Student: The starting design is an 87-residue minibinder: SLKGLSKEERDAVLRKRMLDDLQDMRDFFVRVLKLMLGLSKEEAKKMLDEVQGEVDKIIKEVGLNKAAYPERTEKVYERVAAAVKAQ

Its target is arsenate reductase (glutaredoxin) from Bacteroidota: MYQIYHNPQCKKSREGLKYLENKGLNFQIKKYLVDGISPEELKKIFVMLDKKPLEMVRKQESDFKNNYKGKSFSDDEWVSIISKNLKLLQRPIIVHGYKAVLANPPENLDDLIK

Structure prediction before any mutation:
């Protein structure tokens, strides 16, 4: 069962979802801006992505520029910041088993298909 | 996706997929060590135990000899535990 962490208001997230739909795979949509993502779940996602939390921050966001740009935080602090400000999280993220990709570009999904 | 294959060919494909899943789970352990992410000993143990539980289910389902894999699994487990302790 694939999972897609999706923001319906984001064009890139919609493009990733469409790519996933076109593969004919079984999947579940996670509307994470509504349901939230705990720090524990985010740590698992970042491990599955093989990425540090800062790599997954949307640095063009006004909240990032206004509150966090030019400051240094630990990985654990970034996980907490992202969990509390999920608009900062890059999307869409597609998860299968113990691996994940940022599906922007959408073709990154191909790295998860067995 | 497996249509047109004999039973033996289908079983081989499914077994390969399960072995690939085992490799993905072991790579997940390695990534925990690589990234660290401020995990506590309890958090790392929980992640490792969950993944080990899934590994054991796959080994049982496909009839693998678990003795063929103990060194790799134990080494990863010890390294994750050591990395957590060093935090």
């Amino acid at each position: 069962m694939y999972q897609i962490y999706h923001n319906p208001q984001c064009k890139k997230s919609r493009e990733g979802l469409k790519y996933l739909e076109n593969k004919g795979l079984n999947f579940q949509i996670k509307k994470y801006l509504v349901d939230g993502i705990s720090p524990e779940e985010l740590k698992k996602i970042f491990v599955m992505l093989d990425k540090k939390p800062l790599e997954m921050v949307r640095k063009q966001e006004s909240d990032f520029k206004n509150n966090y740009k030019g400051k240094s935080f630990s990985d654990d602090e970034w996980v907490s910041i992202i969990s509390k400000n999920l608009k900062l999280l890059q999307r869409p993220i597609i998860v299968h088993g113990y691996k994940a990709v940022l599906a922007n570009p959408p073709e990154n999904l191909d790295d998860l298909i067995k | 996706s497996l249509k047109g294959l004999s039973k033996e060919e289908r079983d081989a494909v499914l077994r390969k997929r399960m072995l690939d899943d085992l490799q993905d789970m072991r790579d997940f352990f390695v990534r925990v060590l690589k990234l660290m992410l401020g995990l506590s000993k309890e958090e790392a143990k929980k992640m490792l135990d969950e993944v080990q539980g899934e590994v054991d289910k796959i080994i049982k389902e496909v009839g693998l000899n678990k003795a063929a894999y103990p060194e790799r699994t134990e080494k990863v487990y010890e390294r994750v535990a050591a990395a957590v302790k060093a935090q």

How does the binder sit?

Tutor: Every structure and outcome here is computed rather than measured. The binder's first helix lies across target V47, M48 and Y98, with its D21 and D24 forming salt bridges to target K114. Its second helix pairs charges with target E40, K43 and K44. Each design is compared with the best so far, the parent.

Student: Besides its salt bridge, binder D24 rests against target K99. Is D24->M an improvement?

Tutor: No, it's a predicted step backward, with no reliable placement on the target. Losing a negative charge beside two lysines probably hurts.

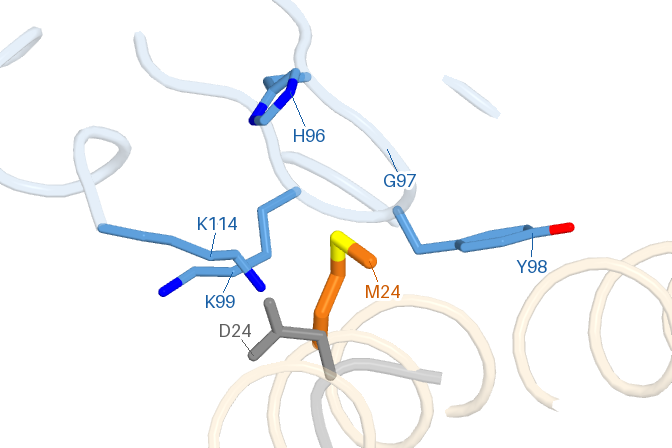
D24->M overlaid on the parent's pose, with the old side chain gray, the new one orange, and target residues including Y98, K99 and K114 blue. Each close-up shows one of several predicted models, with close polar atoms joined by dashes; the text counts only contacts that most of the models share.

Student: Binder V32, in the first helix, only grazes target V47. Would V32->A compromise the hold?

Tutor: Unlikely; the predicted hold stays about the same, and the parent stays. The binder shifts, bringing A32 against target V47 and T73 against target Y98, while giving up contacts with target K43, K44 and K99. The gains and losses may cancel.

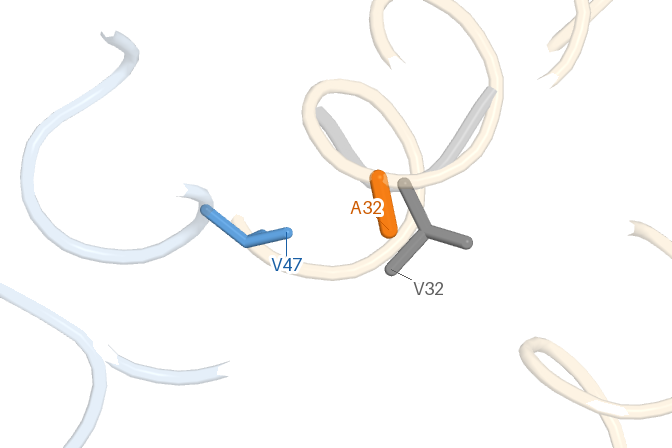
V32->A beside target V47.

Student: Binder F28 lies against target V47, M48 and Y98, while K34 has no steady partner. Could F28->Y + K34->R cost some grip?

Tutor: No, the modelled grip tightens greatly, and this becomes the parent. Y28 keeps the same neighbours, and R34 brushes target D50. The pose shifts: binder M36 meets target V47, binder E74 hydrogen-bonds to target Y98, and the second helix loses its salt bridges to target K43 and K44. Tyrosine preserves the ring while adding a polar tip, which may suit this pose, but neither change can be credited alone.

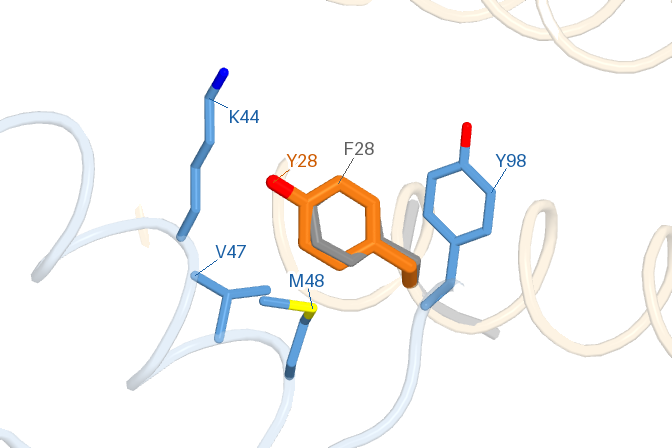
F28->Y among target K44, V47, M48 and Y98.

Student: Y28 now occupies that patch, and binder P70, in the third helix, makes no lasting contact. Would Y28->R + P70->K disrupt binding?

Tutor: Yes, predicted binding is badly disrupted, and no dependable pose emerges. Replacing a ring with a charge on a largely nonpolar patch is the likely problem, though K70 may contribute.

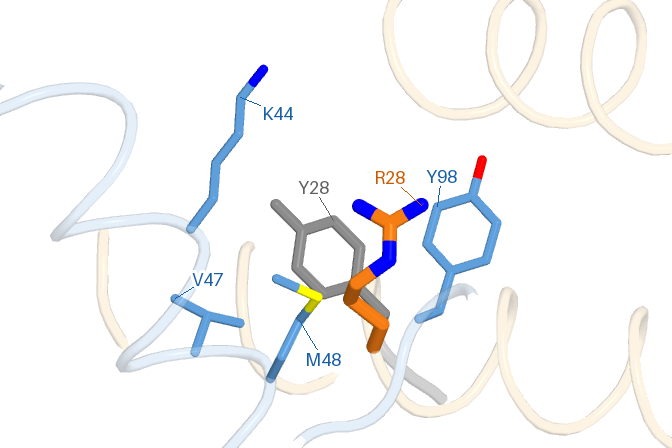
Y28->R overlaid on the parent's pose near target V47, M48 and Y98.

Student: Binder D21 has no steady contact in this parent. Would you keep or drop D21->E + Y28->R, which replaces the same ring?

Tutor: Drop it; computed binding suffers severely, again without a trustworthy pose. Both designs share R28, which points to the arginine without isolating it.

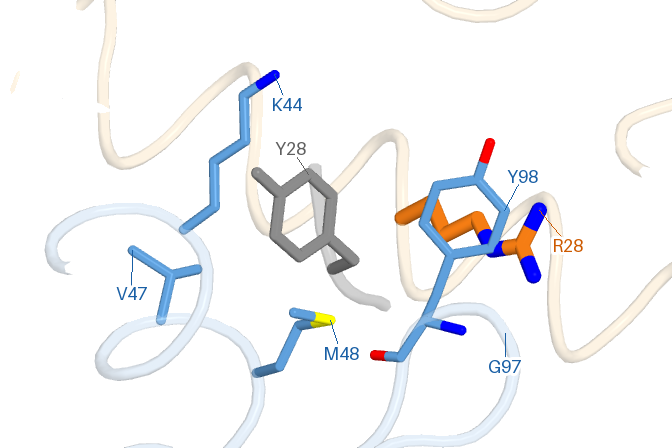
Y28->R superimposed on the parent's pose beside target V47, M48, G97 and Y98.

Student: Binder D24 still pairs with target K114. Binder R31 hydrogen-bonds to the backbone of target V47 and Y98 and touches D50. Is D24->L + R31->M an improvement?

Tutor: No, it's a large predicted step backward, leaving the placement uncertain. Neither nonpolar side chain can make those polar links, which plausibly explains it.

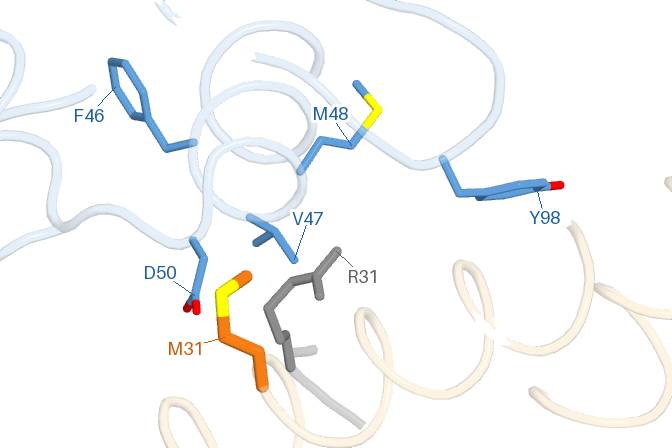
R31->M overlaid on the parent's pose near target V47, D50 and Y98.

Student: Binder E74, in the third helix, leans on target Y98 and hydrogen-bonds to it. Would E74->K compromise the hold?

Tutor: Yes, the predicted hold is far weaker, with no convincing pose. This particular parent may depend on that hydrogen bond, or tolerate a positive charge there poorly.

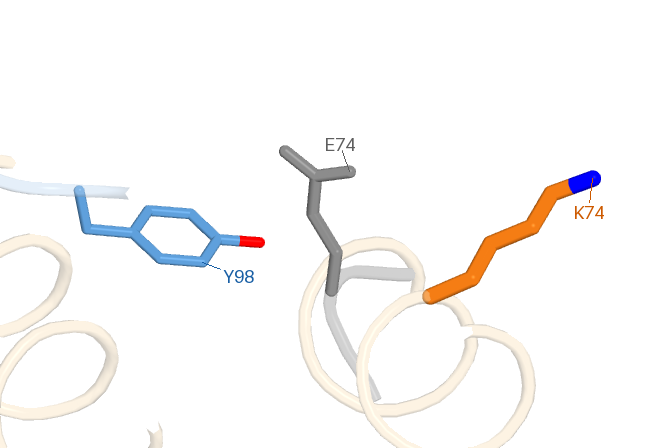
E74->K beside target Y98.

Student: Binder M36, in the first helix, touches target V47. Could M36->Y cost some grip?

Tutor: No, the expected grip stays about as before. The ring reaches target K43, V47 and D75, and binder V32 settles against target V47. The added contacts bring no evident benefit, so M36 stays.

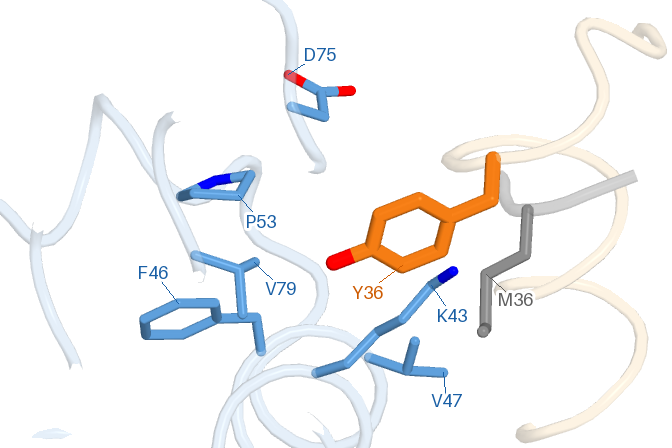
M36->Y among target K43, F46, V47 and D75.

Student: Would R31->N disrupt binding, given the arginine's bonds to the target backbone at V47 and Y98?

Tutor: No, it enhances predicted binding and is carried forward. N31 keeps the backbone bond to target V47 and sits against V47 and D50, although the bond to Y98 goes. A short amide may fit here with less flexibility to surrender than arginine.

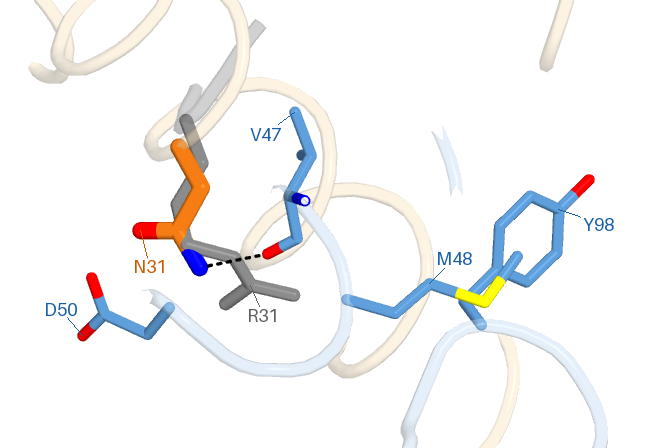
R31->N beside target V47, M48, D50 and Y98.

Student: In this parent, binder D21 pairs with target K114, and L35, in the first helix, rests on target D50. Keep or drop D21->V + L35->K?

Tutor: Drop it; modelled binding suffers greatly, and no clear pose remains. A salt bridge is removed and a positive charge lands near target K51 and K52; either could be responsible.

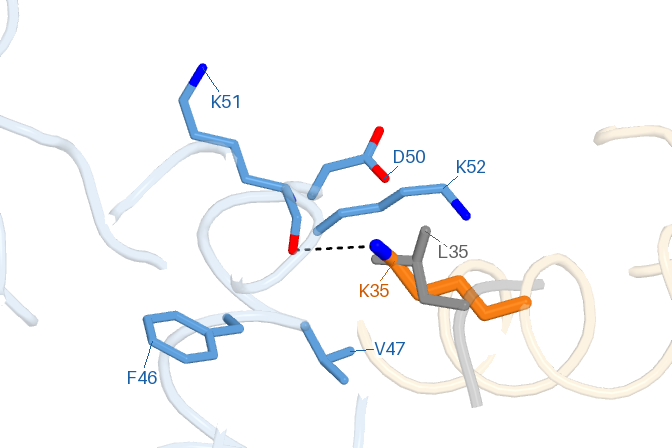
L35->K near target D50, K51 and K52.

Student: Binder M25, also in the first helix, lies against target Y98. Is M25->F an improvement?

Tutor: No, it's a big step backward in the prediction, with no reliable pose. A flexible methionine may fit beside that tyrosine where a rigid ring cannot.

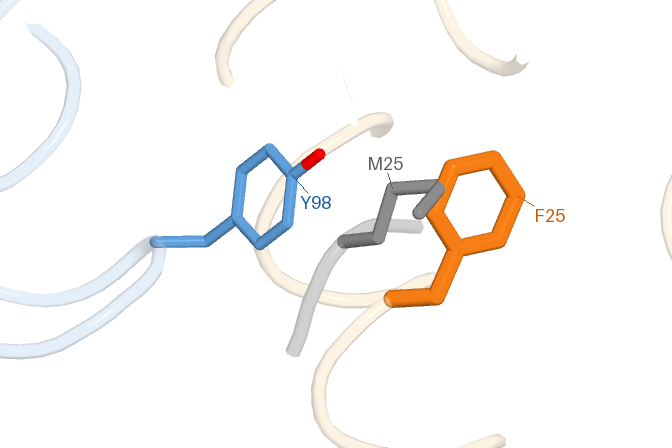
M25->F overlaid on the parent's pose beside target Y98.

Student: Binder N31 bonds to the backbone of target V47, and both N31 and L35 touch target D50. Would N31->F + L35->E compromise the hold?

Tutor: Yes, the computed hold weakens sharply, and the placement is unresolved. Phenylalanine's side chain cannot make that hydrogen bond, and glutamate may repel target D50.

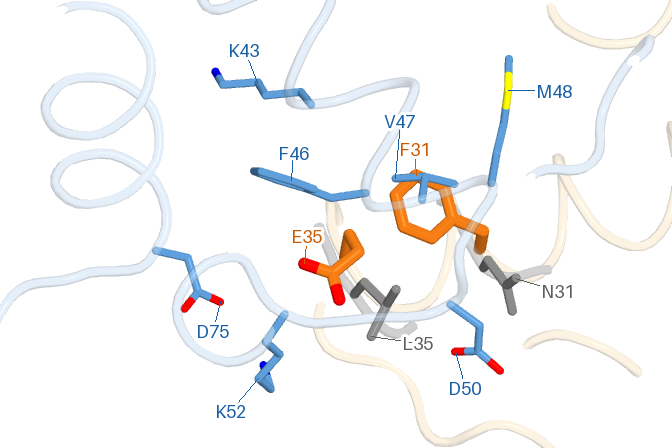
N31->F + L35->E overlaid on the parent's pose near target V47, D50 and K52.

Student: Could M25->F + L35->K cost some grip, replacing side chains that meet target Y98 and D50?

Tutor: Yes, the predicted grip loosens greatly, with no settled pose. M25->F does that alone, so this says little about the lysine.

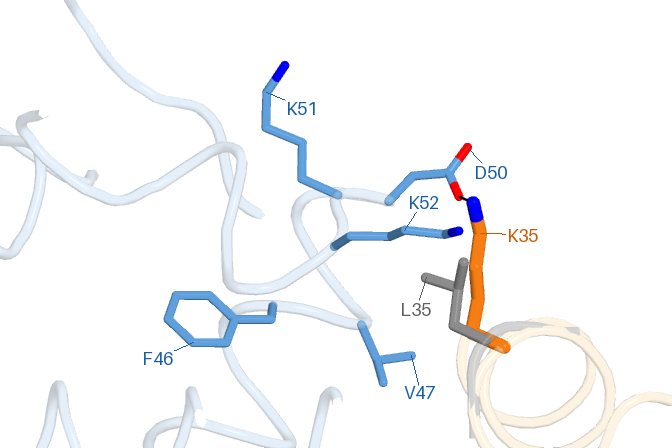
L35->K beside target V47, D50, K51 and K52.

Student: Would D21->E + N31->R disrupt binding? The old residues link to target K114 and the backbone of target V47.

Tutor: Yes, predicted binding weakens. E21 loses the salt bridge and only skims target Y98, while R31 regains the backbone bond to that tyrosine. This fits the earlier preference for asparagine, though E21 may share the blame.

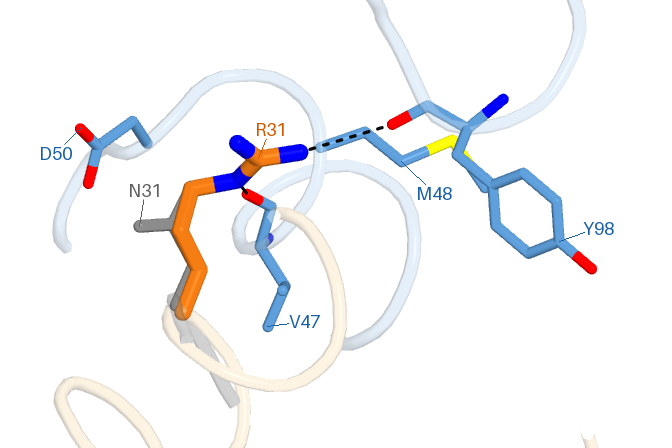
N31->R beside target V47, D50 and Y98.

Student: Binder V32 hardly reaches target V47, and P70 has no steady partner. Would you keep or drop V32->Y + P70->M?

Tutor: Keep it; modelled binding improves, making this the parent. Y32 rests on target V47 and M70 on target Y98. Both larger side chains probably cover more nonpolar surface, but their shares can't be separated.

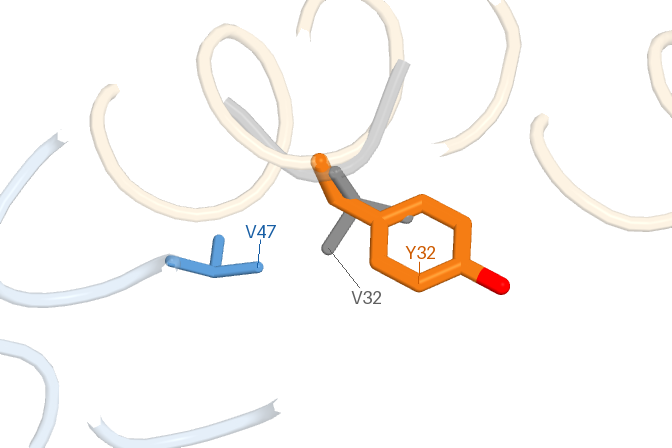
V32->Y beside target V47.

Student: Binder D21 now only brushes target K114, while M70 sits on target Y98. Is D21->L + M70->R an improvement?

Tutor: No, it's a major predicted setback, without a credible pose. Arginine may pack less well than methionine, and both changes make the binder more positive near a lysine-rich surface.

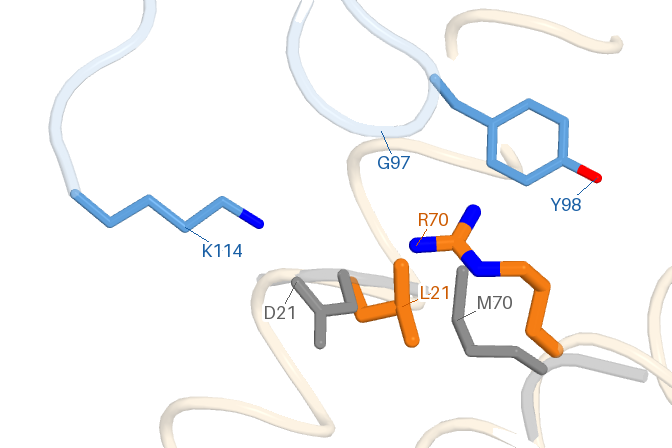
D21->L + M70->R overlaid on the parent's pose near target G97, Y98 and K114.

Student: Binder R34 now forms a salt bridge with target D50, which L35 also touches. Would R34->K + L35->F compromise the hold?

Tutor: Yes, the expected hold is much weaker. Yet K34 keeps the bridge, F35 reaches target V47, D50, K51 and K52, and binder M36 gains target K43. The contacts don't explain the loss.

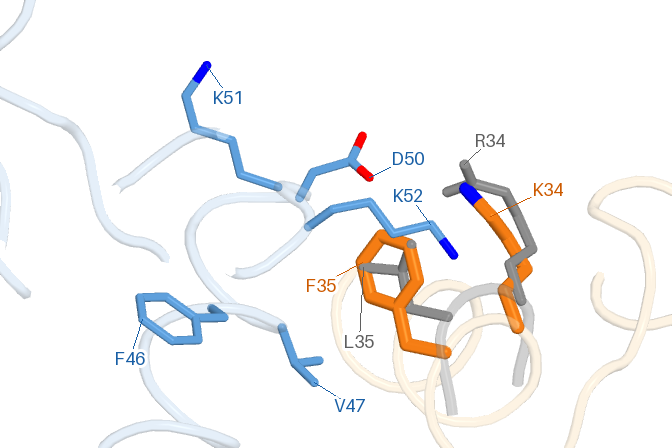
R34->K + L35->F near target V47, D50, K51 and K52.

Student: Binder E74 still hydrogen-bonds to target Y98, and A81, further along the third helix, has no steady contact. Could E74->K + A81->I cost some grip?

Tutor: No, the predicted grip is about unchanged, and the parent stays. K74 just grazes target Y98, and I81 finds no partner. Since E74->K was so damaging earlier, perhaps Y32 and M70 now make the bond dispensable, or I81 compensates indirectly.

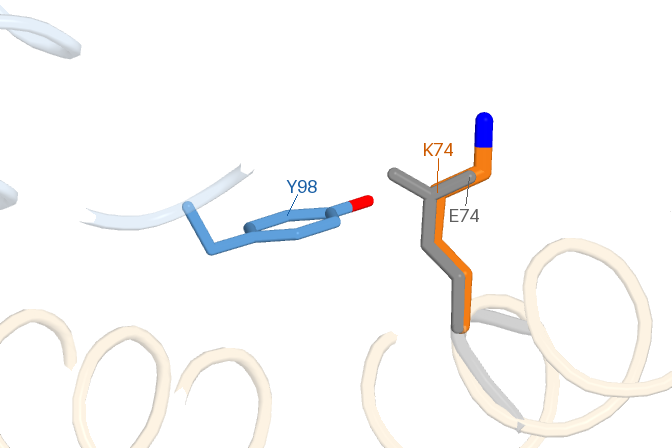
E74->K next to target Y98.

Student: Binder D24 touches target K99 and pairs with K114, while R34 pairs with target D50. Would D24->T + R34->K disrupt binding?

Tutor: Yes, computed binding weakens. T24 lies against target Y98 and K99 without the salt bridge, and binder D20 loses target K114. K34 keeps its bridge, and M36 gains target K43. The missing charge is a plausible cause, as with D24->M, but R34->K may contribute.

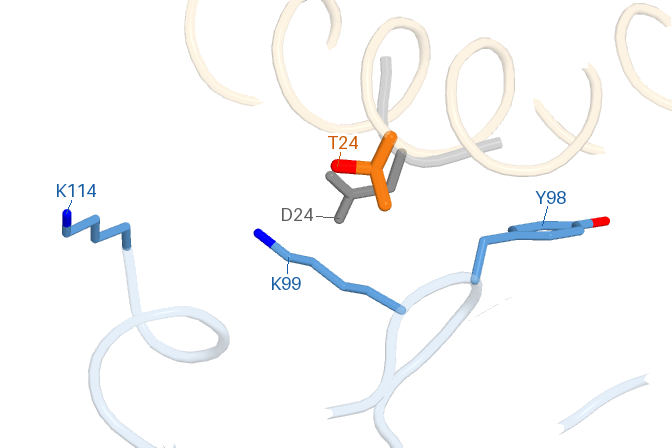
D24->T beside target Y98, K99 and K114.

Student: Which design comes out best overall?

Tutor: The one carrying F28->Y + R31->N + V32->Y + K34->R + P70->M, which has a confidently modelled interface and is predicted to bind far better than the start: SLKGLSKEERDAVLRKRMLDDLQDMRDYFVNYLRLMLGLSKEEAKKMLDEVQGEVDKIIKEVGLNKAAYMERTEKVYERVAAAVKAQ

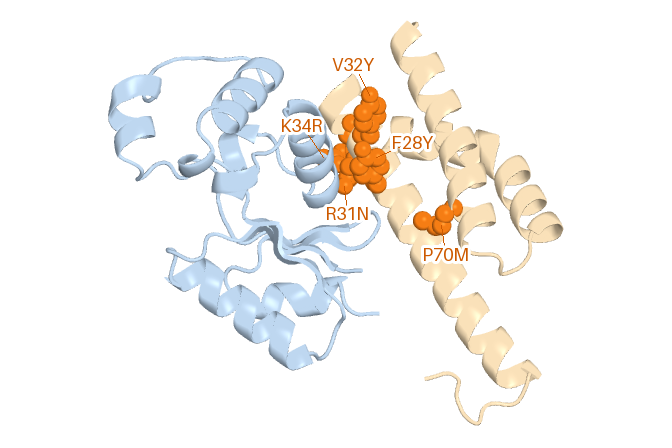
The final complex, with the target pale blue, the binder pale orange, and side chains that differ from the start as orange spheres.

Student: So what does this target want from a binder?

Tutor: The predictions favor covering target V47, M48 and Y98 with aromatic and flexible nonpolar side chains: tyrosines at binder positions 28 and 32, and methionines at 25, 36 and 70, with tyrosine also tolerated at 36. Around that patch, they favor an acid at 24 for target K114, a short amide at 31 for the backbone of target V47, and arginine at 34 with leucine at 35 beside target D50. Glutamate at 74 bonds to target Y98, though its importance seems to depend on the rest of the binder.

They most directly disfavor phenylalanine at 25 and trading the acid at 24 for methionine. Arginine at 28 or 70, nonpolar residues at 31, and charged or aromatic residues at 35 also look worth avoiding, though that evidence comes from paired changes. Extra contacts alone don't ensure better predicted binding.